Target: DUF4844 domain-containing protein from Hymenobacter.

Target sequence: MQTTLFQKLESYVTRNNFPLADWDQRGLMPSSEETQQEMQVALVDFLRFLQSCIATLAPGSKPLTLAVQEYLEEWDIIEFDTEEREYLYDLACEILLIVGVNPDDISI

Starting nanobody, numbered sequentially along the chain: DVQLVESGGGLVQPGGSLRLSCAASESLSSILFVAWYRQGPGEQRELVAVITKKLNTFYADSVKGRFTISRDNAKNMVYLLMSNLRPEDTAVYYCNRLPGEPWGQGTQVTVSS

Here is the predicted structure of the unmutated complex.
Amino acid sequence: MQTTLFQKLESYVTRNNFPLADWDQRGLMPSSEETQQEMQVALVDFLRFLQSCIATLAPGSKPLTLAVQEYLEEWDIIEFDTEEREYLYDLACEILLIVGVNPDDISI
Amino acid sequence: DVQLVESGGGLVQPGGSLRLSCAASESLSSILFVAWYRQGPGEQRELVAVITKKLNTFYADSVKGRFTISRDNAKNMVYLLMSNLRPEDTAVYYCNRLPGEPWGQGTQVTVSS
């Protein structure tokens, strides 16, 4: 059974996006649990934005790419350190593929 | 909760012009994306034009060169200037924003000879 794009995005809202193994693969000590919770809030904000977009914009469409570009330019993640922001951007790129936006089309 | 209210529709002859207005109940300057959609009788709602917070625009091929979207954050208004109207432009026109809000009542545009 094919899962809807909305449901695929929702799966990222509910999963553990920052498992210990992924920190280890990055060669990093995990951020504090409090910081990881803040990172999850930022990621969920992006996921909810995308869910709103796909209700009225076609996946992979130019208007969707435009909306994503402007969202990410102002994504409120400046309080995180460089490695934490890189982690968030890697997840964002993975998520963009779900809605058909090529991360190479996004300039940040 | 920001509401967007459409106005400015009416009856116009082919080749005529109308300007639709989209009034925001709160500050428009924080709204990333505003778009006009239209829905003809028995049809699905289709995207017509987009304007972003940074004033980037997009137009559907069917209206490109005839319609102009603009945004006035100081007045909390988004406009759709429609020129050289054709009978196939007849529809209820809606404005909406991202993140999404419920659809409003829209404004009827009728192009009739």
């Amino acid at each position: 059974m094919q899962t809807t794009l909305f449901q695929k995005l929702e799966s990222y809202v509910t999963r553990n996006n920052f498992p210990l193994a992924d920190w280890d693969q990055r060669g990093l000590m995990p951020s504090s649990e409090e910081t990881q919770q803040e990172m999850q809030v930022a990621l969920v904000d992006f996921l909810r934005f995308l869910q709103s977009c796909i209700a009225t914009l076609a996946p992979g469409s130019k208007p969707l790419t435009l909306a994503v570009q402007e969202y990410l330019e102002e994504w409120d993640i400046i309080e995180f350190d460089t490695e934490e922001r890189e982690y968030l951007y890697d997840l964002a790129c993975e998520i963009l593929l779900i809605v058909g936006v090529n991360p190479d089309d996004i300039s940040i | 909760d920001v509401q967007l209210v459409e106005s400015g529709g009416g009856l116009v002859q082919p080749g005529g012009s109308l300007r639709l207005s989209c009034a925001a109940s709160e500050s428009l300057s924080s709204i990333l994306f505003v778009a006009w959609y239209r829905q003809g009788p028995g049809e699905q709602r289709e995207l017509v034009a987009v304007i972003t917070k940074k004033l980037n625009t997009f137009y559907a091929d069917s209206v490109k060169g005839r319609f102009t979207i603009s945004r006035d954050n100081a007045k909390n208004m988004v406009y759709l200037l429609m020129s050289n109207l054709r009978p196939e432009d007849t529809a209820v026109y809606y404005c909406n924003r991202l993140p999404g809000e419920p659809w409003g009542q829209g404004t009827q545009v009728t192009v009739s000879s």

All structures and binding changes came from computational prediction, and none were measured experimentally.

## Variant 1: V50I

V50I underperformed the starting design in silico. Val50, in the binder's CDR2, had only grazed target Pro63. Isoleucine added a single methylene group, yet the complex could no longer be placed confidently, leaving the cause unclear.

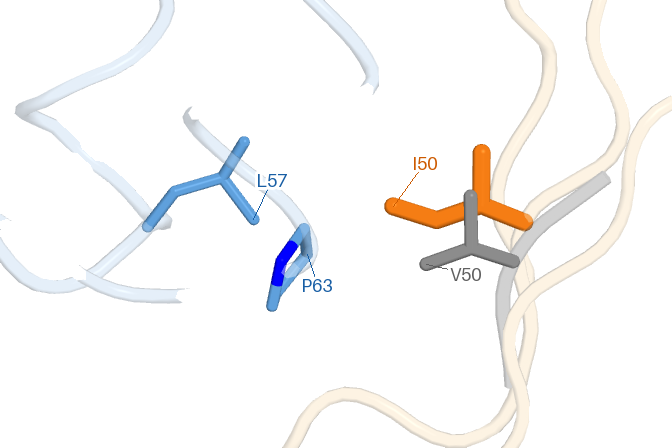
V50I near target Leu57 and Pro63, with the old side chain in gray, the new one in orange and target residues in blue. In every panel, a dashed line is a polar contact in that particular model; the text goes by what most predictions agree on, which may be fewer bonds.

## Variant 2: T52S

Predicted affinity fell sharply with T52S. Binder Thr52, in CDR2, had packed against target Leu66 and Glu70 and hydrogen-bonded to the latter. Serine retained the hydroxyl but lacked the methyl, which may have mattered in these surroundings; no reliable pose emerged.

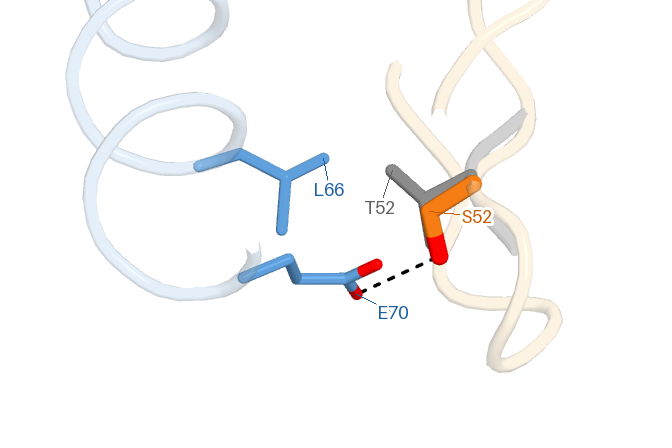
T52S beside target Leu66 and Glu70.

## Variant 3: K53E/L98N

K53E/L98N had a strongly negative predicted effect. Binder Lys53 (CDR2) had formed a salt bridge with target Glu74 and a backbone hydrogen bond to Glu70, while binder Leu98 (CDR3) had rested on target Cys53. Either the charge reversal or the loss of nonpolar packing could have been responsible, and the binding mode was unresolved.

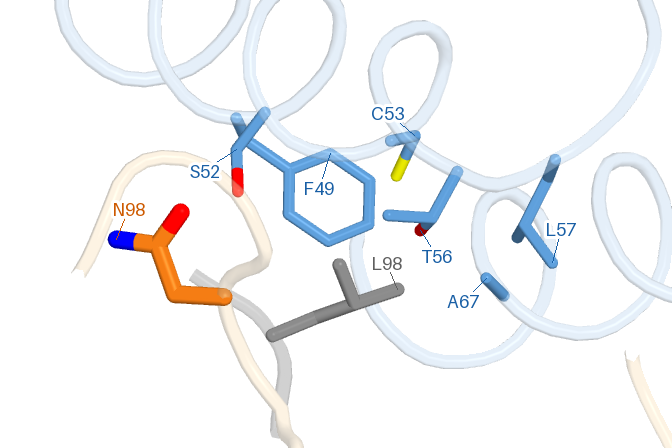
L98N, overlaid on the earlier design's pose, with target Phe49, Ser52, Cys53, Thr56, Leu57 and Ala67.

## Variant 4: L98F

L98F underperformed by a wide margin in silico and gave no dependable pose. Phenylalanine kept the position hydrophobic, so the space beside target Cys53 may have been poorly suited to a larger, rigid ring.

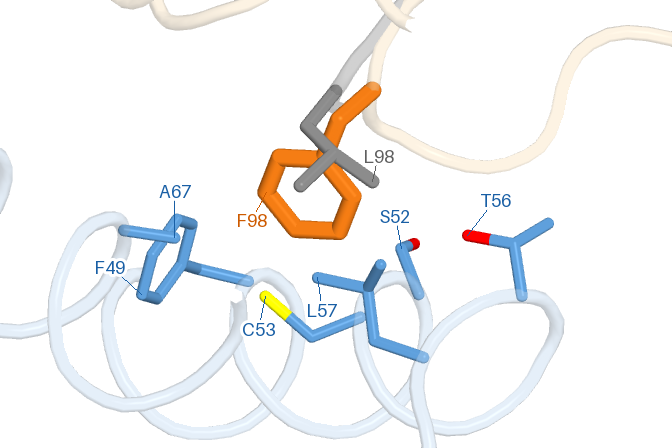
L98F among target Phe49, Ser52, Cys53, Thr56, Leu57 and Ala67.

## Variant 5: P99Q

With P99Q, predicted affinity dropped steeply. Binder Pro99 had made only marginal contact with target Ser52, and the variant's placement was uncertain. Proline restricts the backbone, so its role may have been to shape CDR3.

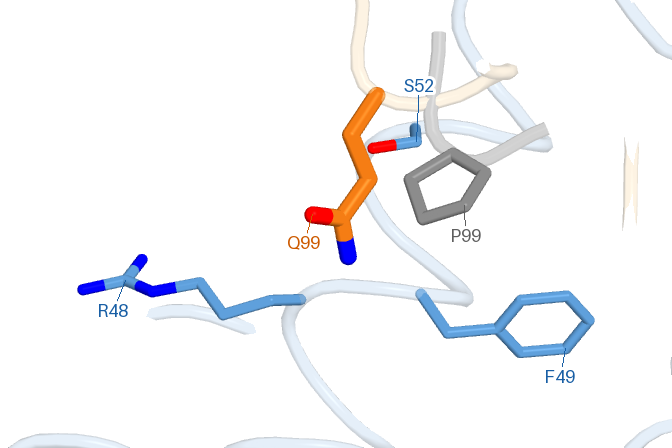
P99Q near target Arg48, Phe49 and Ser52.

## Variant 6: N56A

N56A left predicted affinity essentially unchanged and was not retained. Binder Asn56, in CDR2, had packed on target Leu66 and hydrogen-bonded to Glu70; alanine scarcely reached either. Binder Phe33 gained contact with target Pro63, so the asparagine's interactions were apparently dispensable or compensated.

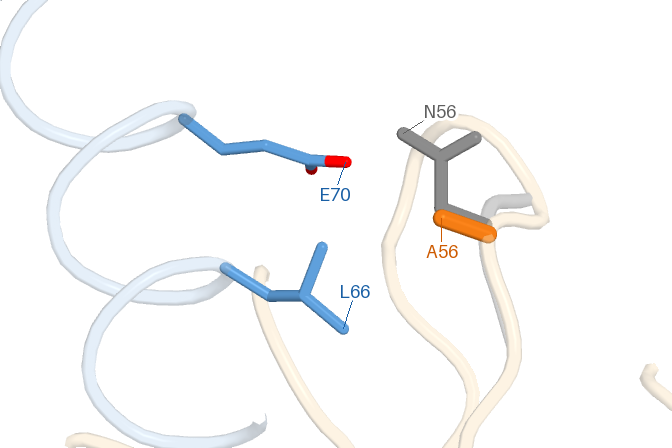
N56A beside target Leu66 and Glu70.

## Variant 7: F33Y

The predicted effect of F33Y was negative. In the binder's CDR1, tyrosine lay against target Leu57 and Ala67 just as phenylalanine had, while the backbone hydrogen bond from binder Lys53 to target Glu70 disappeared. The added hydroxyl may have been unwelcome on this nonpolar patch.

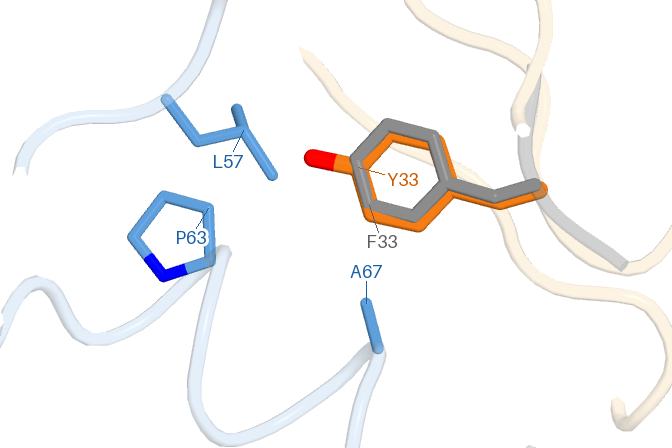
F33Y with target Leu57, Pro63 and Ala67.

## Variant 8: K53H

K53H lowered predicted affinity, and the model settled on no clear pose. Histidine is shorter than lysine and mostly uncharged at neutral pH, so it probably could not replace the salt bridge to target Glu74.

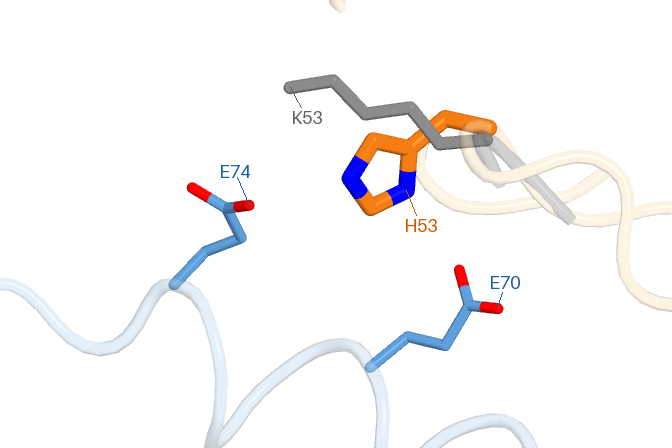
K53H near target Glu70 and Glu74.

## Variant 9: L32D

L32D underperformed in silico. Binder Leu32, in CDR1, had nestled against target Phe49, Glu70 and Tyr71. The variant's pose was uncertain, but a carboxylate would be expected to fit poorly beside aromatic rings and another acid.

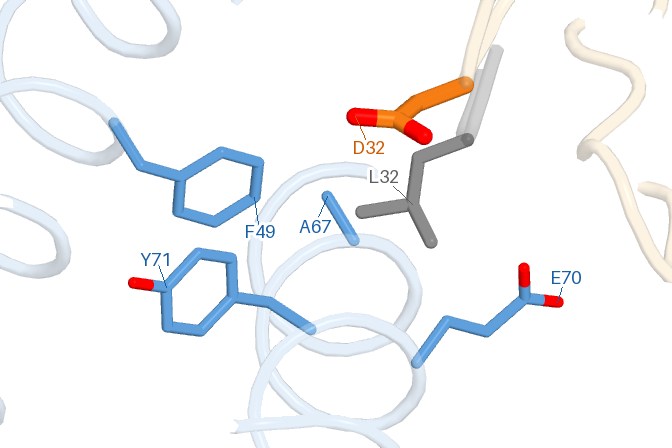
L32D among target Phe49, Ala67, Glu70 and Tyr71.

## Variant 10: F33L/F58Y

F33L/F58Y outperformed the starting sequence in silico and became the working design. Binder Leu33 kept the contact with target Ala67 but gave up Leu57, which binder Leu98 now reached. In CDR2, Tyr58 covered target Lys62 and Pro63 as phenylalanine had. Neither swap could be credited alone. The backbone bond from binder Lys53 to target Glu70 was lost here too, suggesting it was not essential.

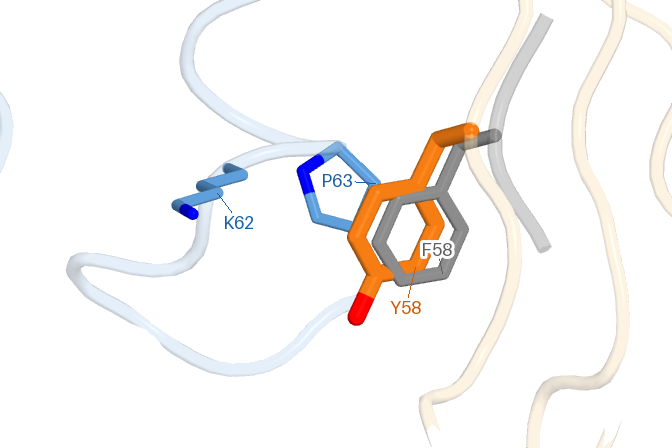
F58Y against target Lys62 and Pro63.

## Variant 11: T52S

On the new working design, T52S reduced predicted affinity. Serine kept the packing and hydrogen bond with target Glu70 but lost Leu66. Binder Leu47 also left target Leu57, Asn56 left Leu66, and Lys54 lost its backbone bond to Glu70. These losses seemingly outweighed new packing of binder Pro99 on target Phe49 and Ser52.

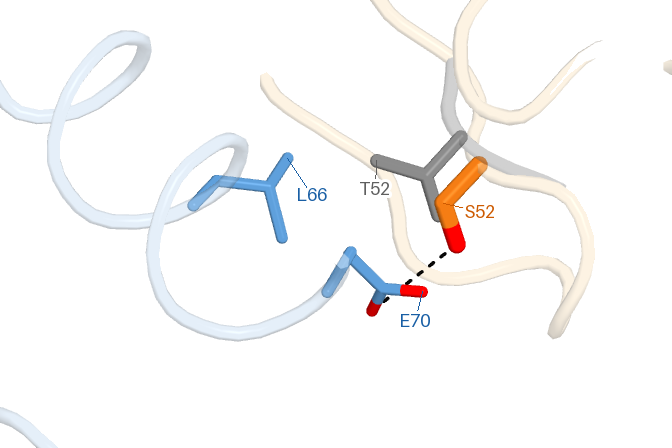
T52S with target Leu66 and Glu70.

## Variant 12: K53R

Predicted affinity declined with K53R. Arginine preserved both the positive charge and the salt bridge to target Glu74, so the contacts did not explain the result.

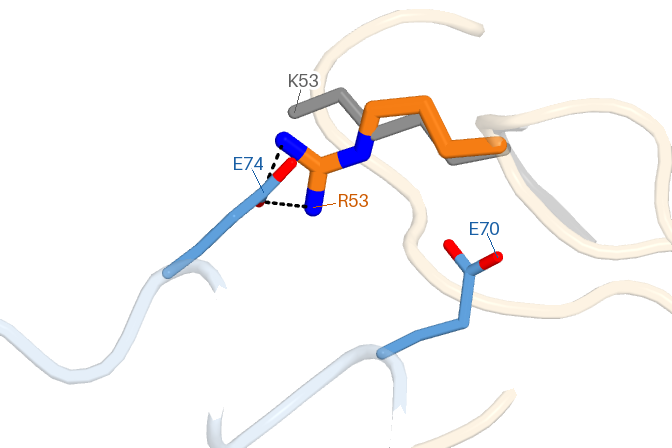
K53R beside target Glu70 and Glu74.

## Variant 13: Y58G

Y58G had a large negative predicted effect, with no trustworthy pose. Glycine removed the ring that had covered target Lys62 and Pro63 and may also have loosened the binder's backbone. Aromatic packing here therefore appeared important.

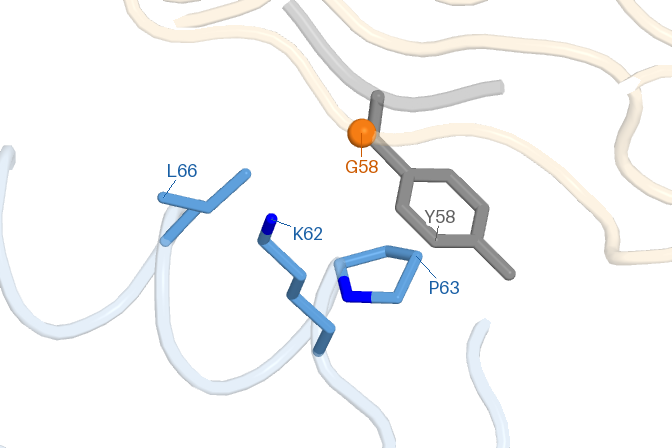
Y58G near target Lys62, Pro63 and Leu66.

## Variant 14: V50I

Predicted affinity rose with V50I, which was carried forward. Valine had only brushed target Pro63 and Leu66, whereas isoleucine packed against Pro63. Binder Leu33 and Pro99 gained contact with target Phe49, and binder Lys53 with target Glu74, although binder Asn56 and Leu98 lost packing on target Leu66 and Cys53, respectively. Given the opposite result in variant 1, the extra bulk may have fitted only after F33L/F58Y.

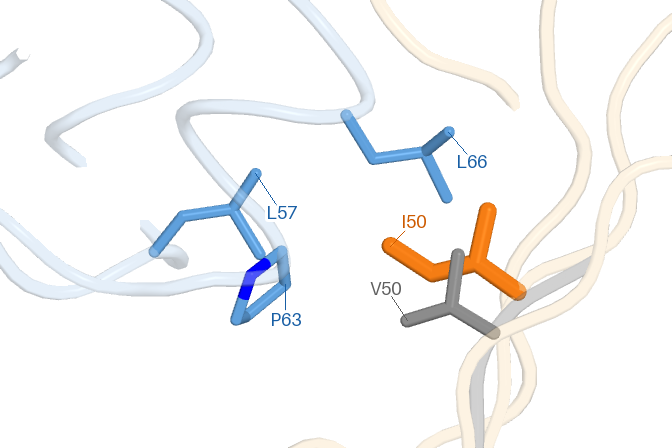
V50I with target Leu57, Pro63 and Leu66.

## Variant 15: P99G

P99G underperformed the working design in silico. Glycine gave up proline's packing on target Phe49 and formed a main-chain hydrogen bond with target Ser52, while binder Gly100 lost its own bond to that residue. As with glutamine, greater loop flexibility may have contributed.

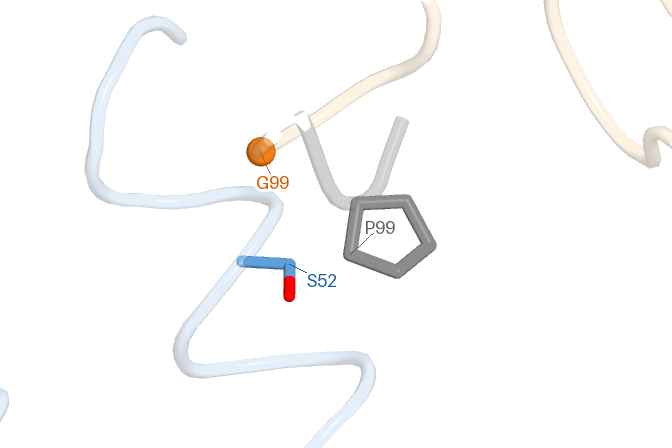
P99G near target Ser52, with the old binder overlaid on the new pose.

## Variant 16: T52S

Applied after V50I, T52S had a positive predicted effect and joined the working design. Serine again kept its interactions with target Glu70 and relinquished Leu66, but this time nothing was lost elsewhere. Nearby binder Ile50 may have made threonine's methyl unnecessary, although the contacts alone did not explain the gain.

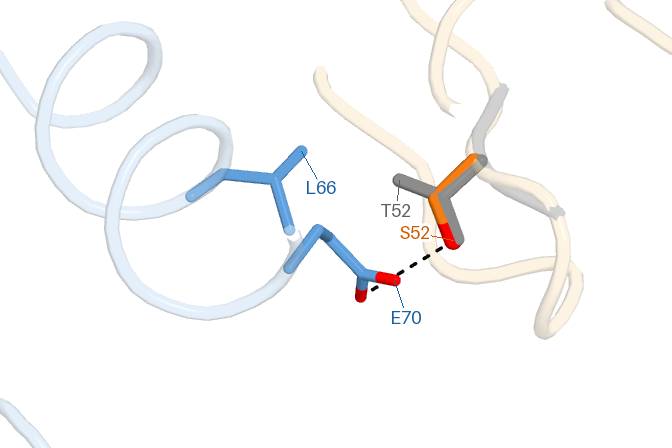
T52S next to target Leu66 and Glu70.

## Variant 17: K53E/L98R

K53E/L98R caused a steep fall in predicted affinity and yielded no credible pose. Binder Lys53 had packed and paired with target Glu74, which glutamate would be expected to repel. Binder Leu98 had lightly touched target Phe49, Thr56 and Leu57, a largely nonpolar setting for arginine. The two effects could not be separated.

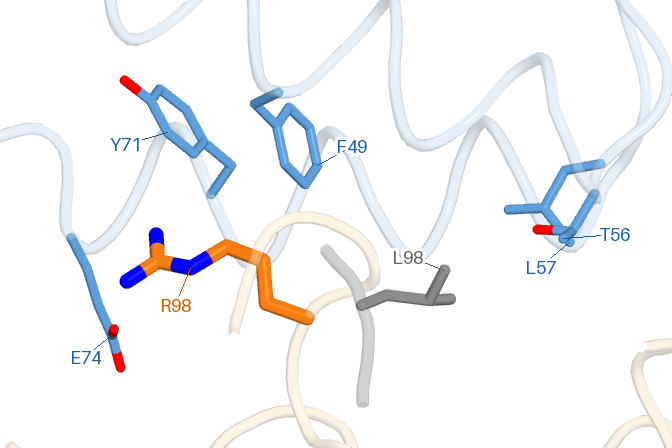
L98R with target Phe49, Thr56, Leu57, Tyr71 and Glu74.

## Variant 18: E101G

E101G outperformed the working design in silico and was kept. Neither residue at this CDR3 position made persistent contact with the target, but binder Leu98 regained its packing on target Cys53. The benefit was probably indirect, through loop geometry or the removal of a negative charge facing an acidic protein.

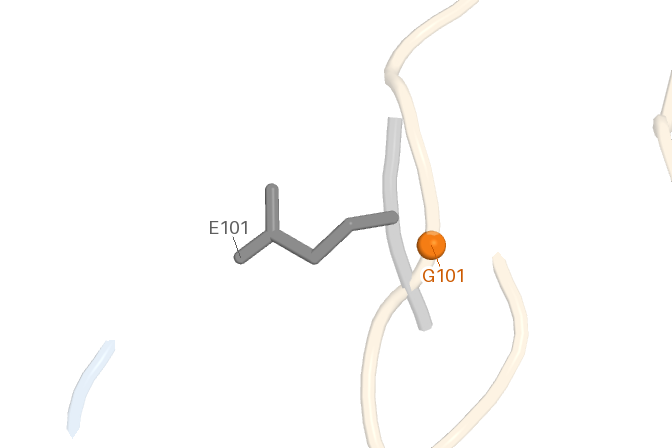
E101G, with no target residue close enough to be drawn.

## Variant 19: S52T

Predicted affinity fell with the reversion S52T. Threonine restored packing on target Leu66 and kept the interactions with Glu70, so the contacts offered no explanation. The result agreed with variant 16 in favoring serine once binder Ile50 was present.

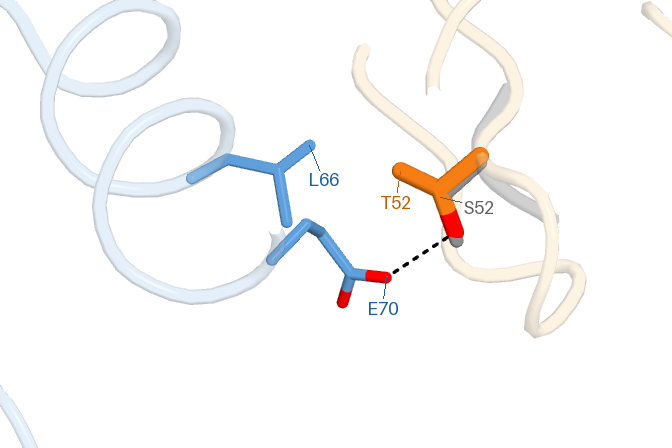
S52T beside target Leu66 and Glu70.

## Final design and target preferences

The best design was variant 18, which carried F33L/V50I/T52S/F58Y/E101G. It far outperformed the starting nanobody in silico, and its interface was predicted with confidence.

Final sequence: DVQLVESGGGLVQPGGSLRLSCAASESLSSILLVAWYRQGPGEQRELVAIISKKLNTYYADSVKGRFTISRDNAKNMVYLLMSNLRPEDTAVYYCNRLPGGPWGQGTQVTVSS

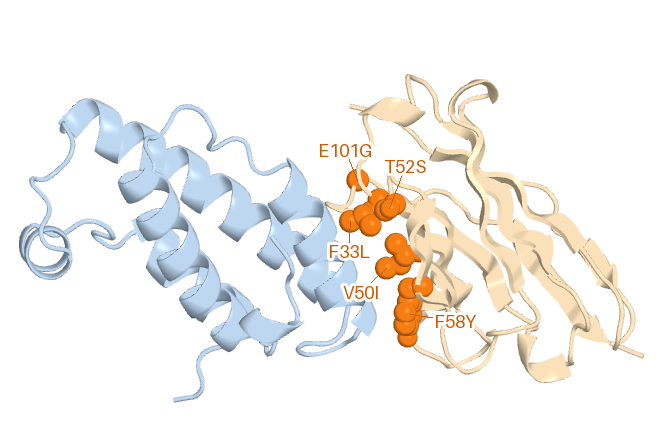
The final complex, with the target in pale blue, the binder in pale orange and side chains that differ from the start as orange spheres.

The predictions favored aliphatic side chains over the target's nonpolar helical surface. Binder Leu32 lay against target Phe49 and Tyr71, Leu33 against Phe49 and Ala67, Ile50 against Leu57, Pro63 and Leu66, and Leu98 against Cys53. An aromatic ring was preferred at binder position 58, over target Lys62 and Pro63, and proline at position 99, beside target Phe49. Binder framework residues also took part, with Leu47 on target Leu57 and Pro63, and Tyr37 and Trp103 on target Thr56, though none was varied.

Along the target's acidic stretch, the models favored a small hydroxyl side chain at binder position 52 for Glu70 and lysine specifically at position 53 for Glu74. Binder Lys54 paired with target Glu73, while the hydrogen bond from binder Asn56 to target Glu70 appeared optional. Glycine was preferred to glutamate at binder position 101.

The predictions argued against an acid at binder position 32, tyrosine at 33, glycine at 58, phenylalanine at 98, and either tested replacement of Pro99. Combining an acid at 53 with a polar or charged residue at 98 was strongly disfavored. Finally, the preferences at positions 50 and 52 depended on context: isoleucine was favored only after F33L/F58Y, and serine only after that isoleucine was in place.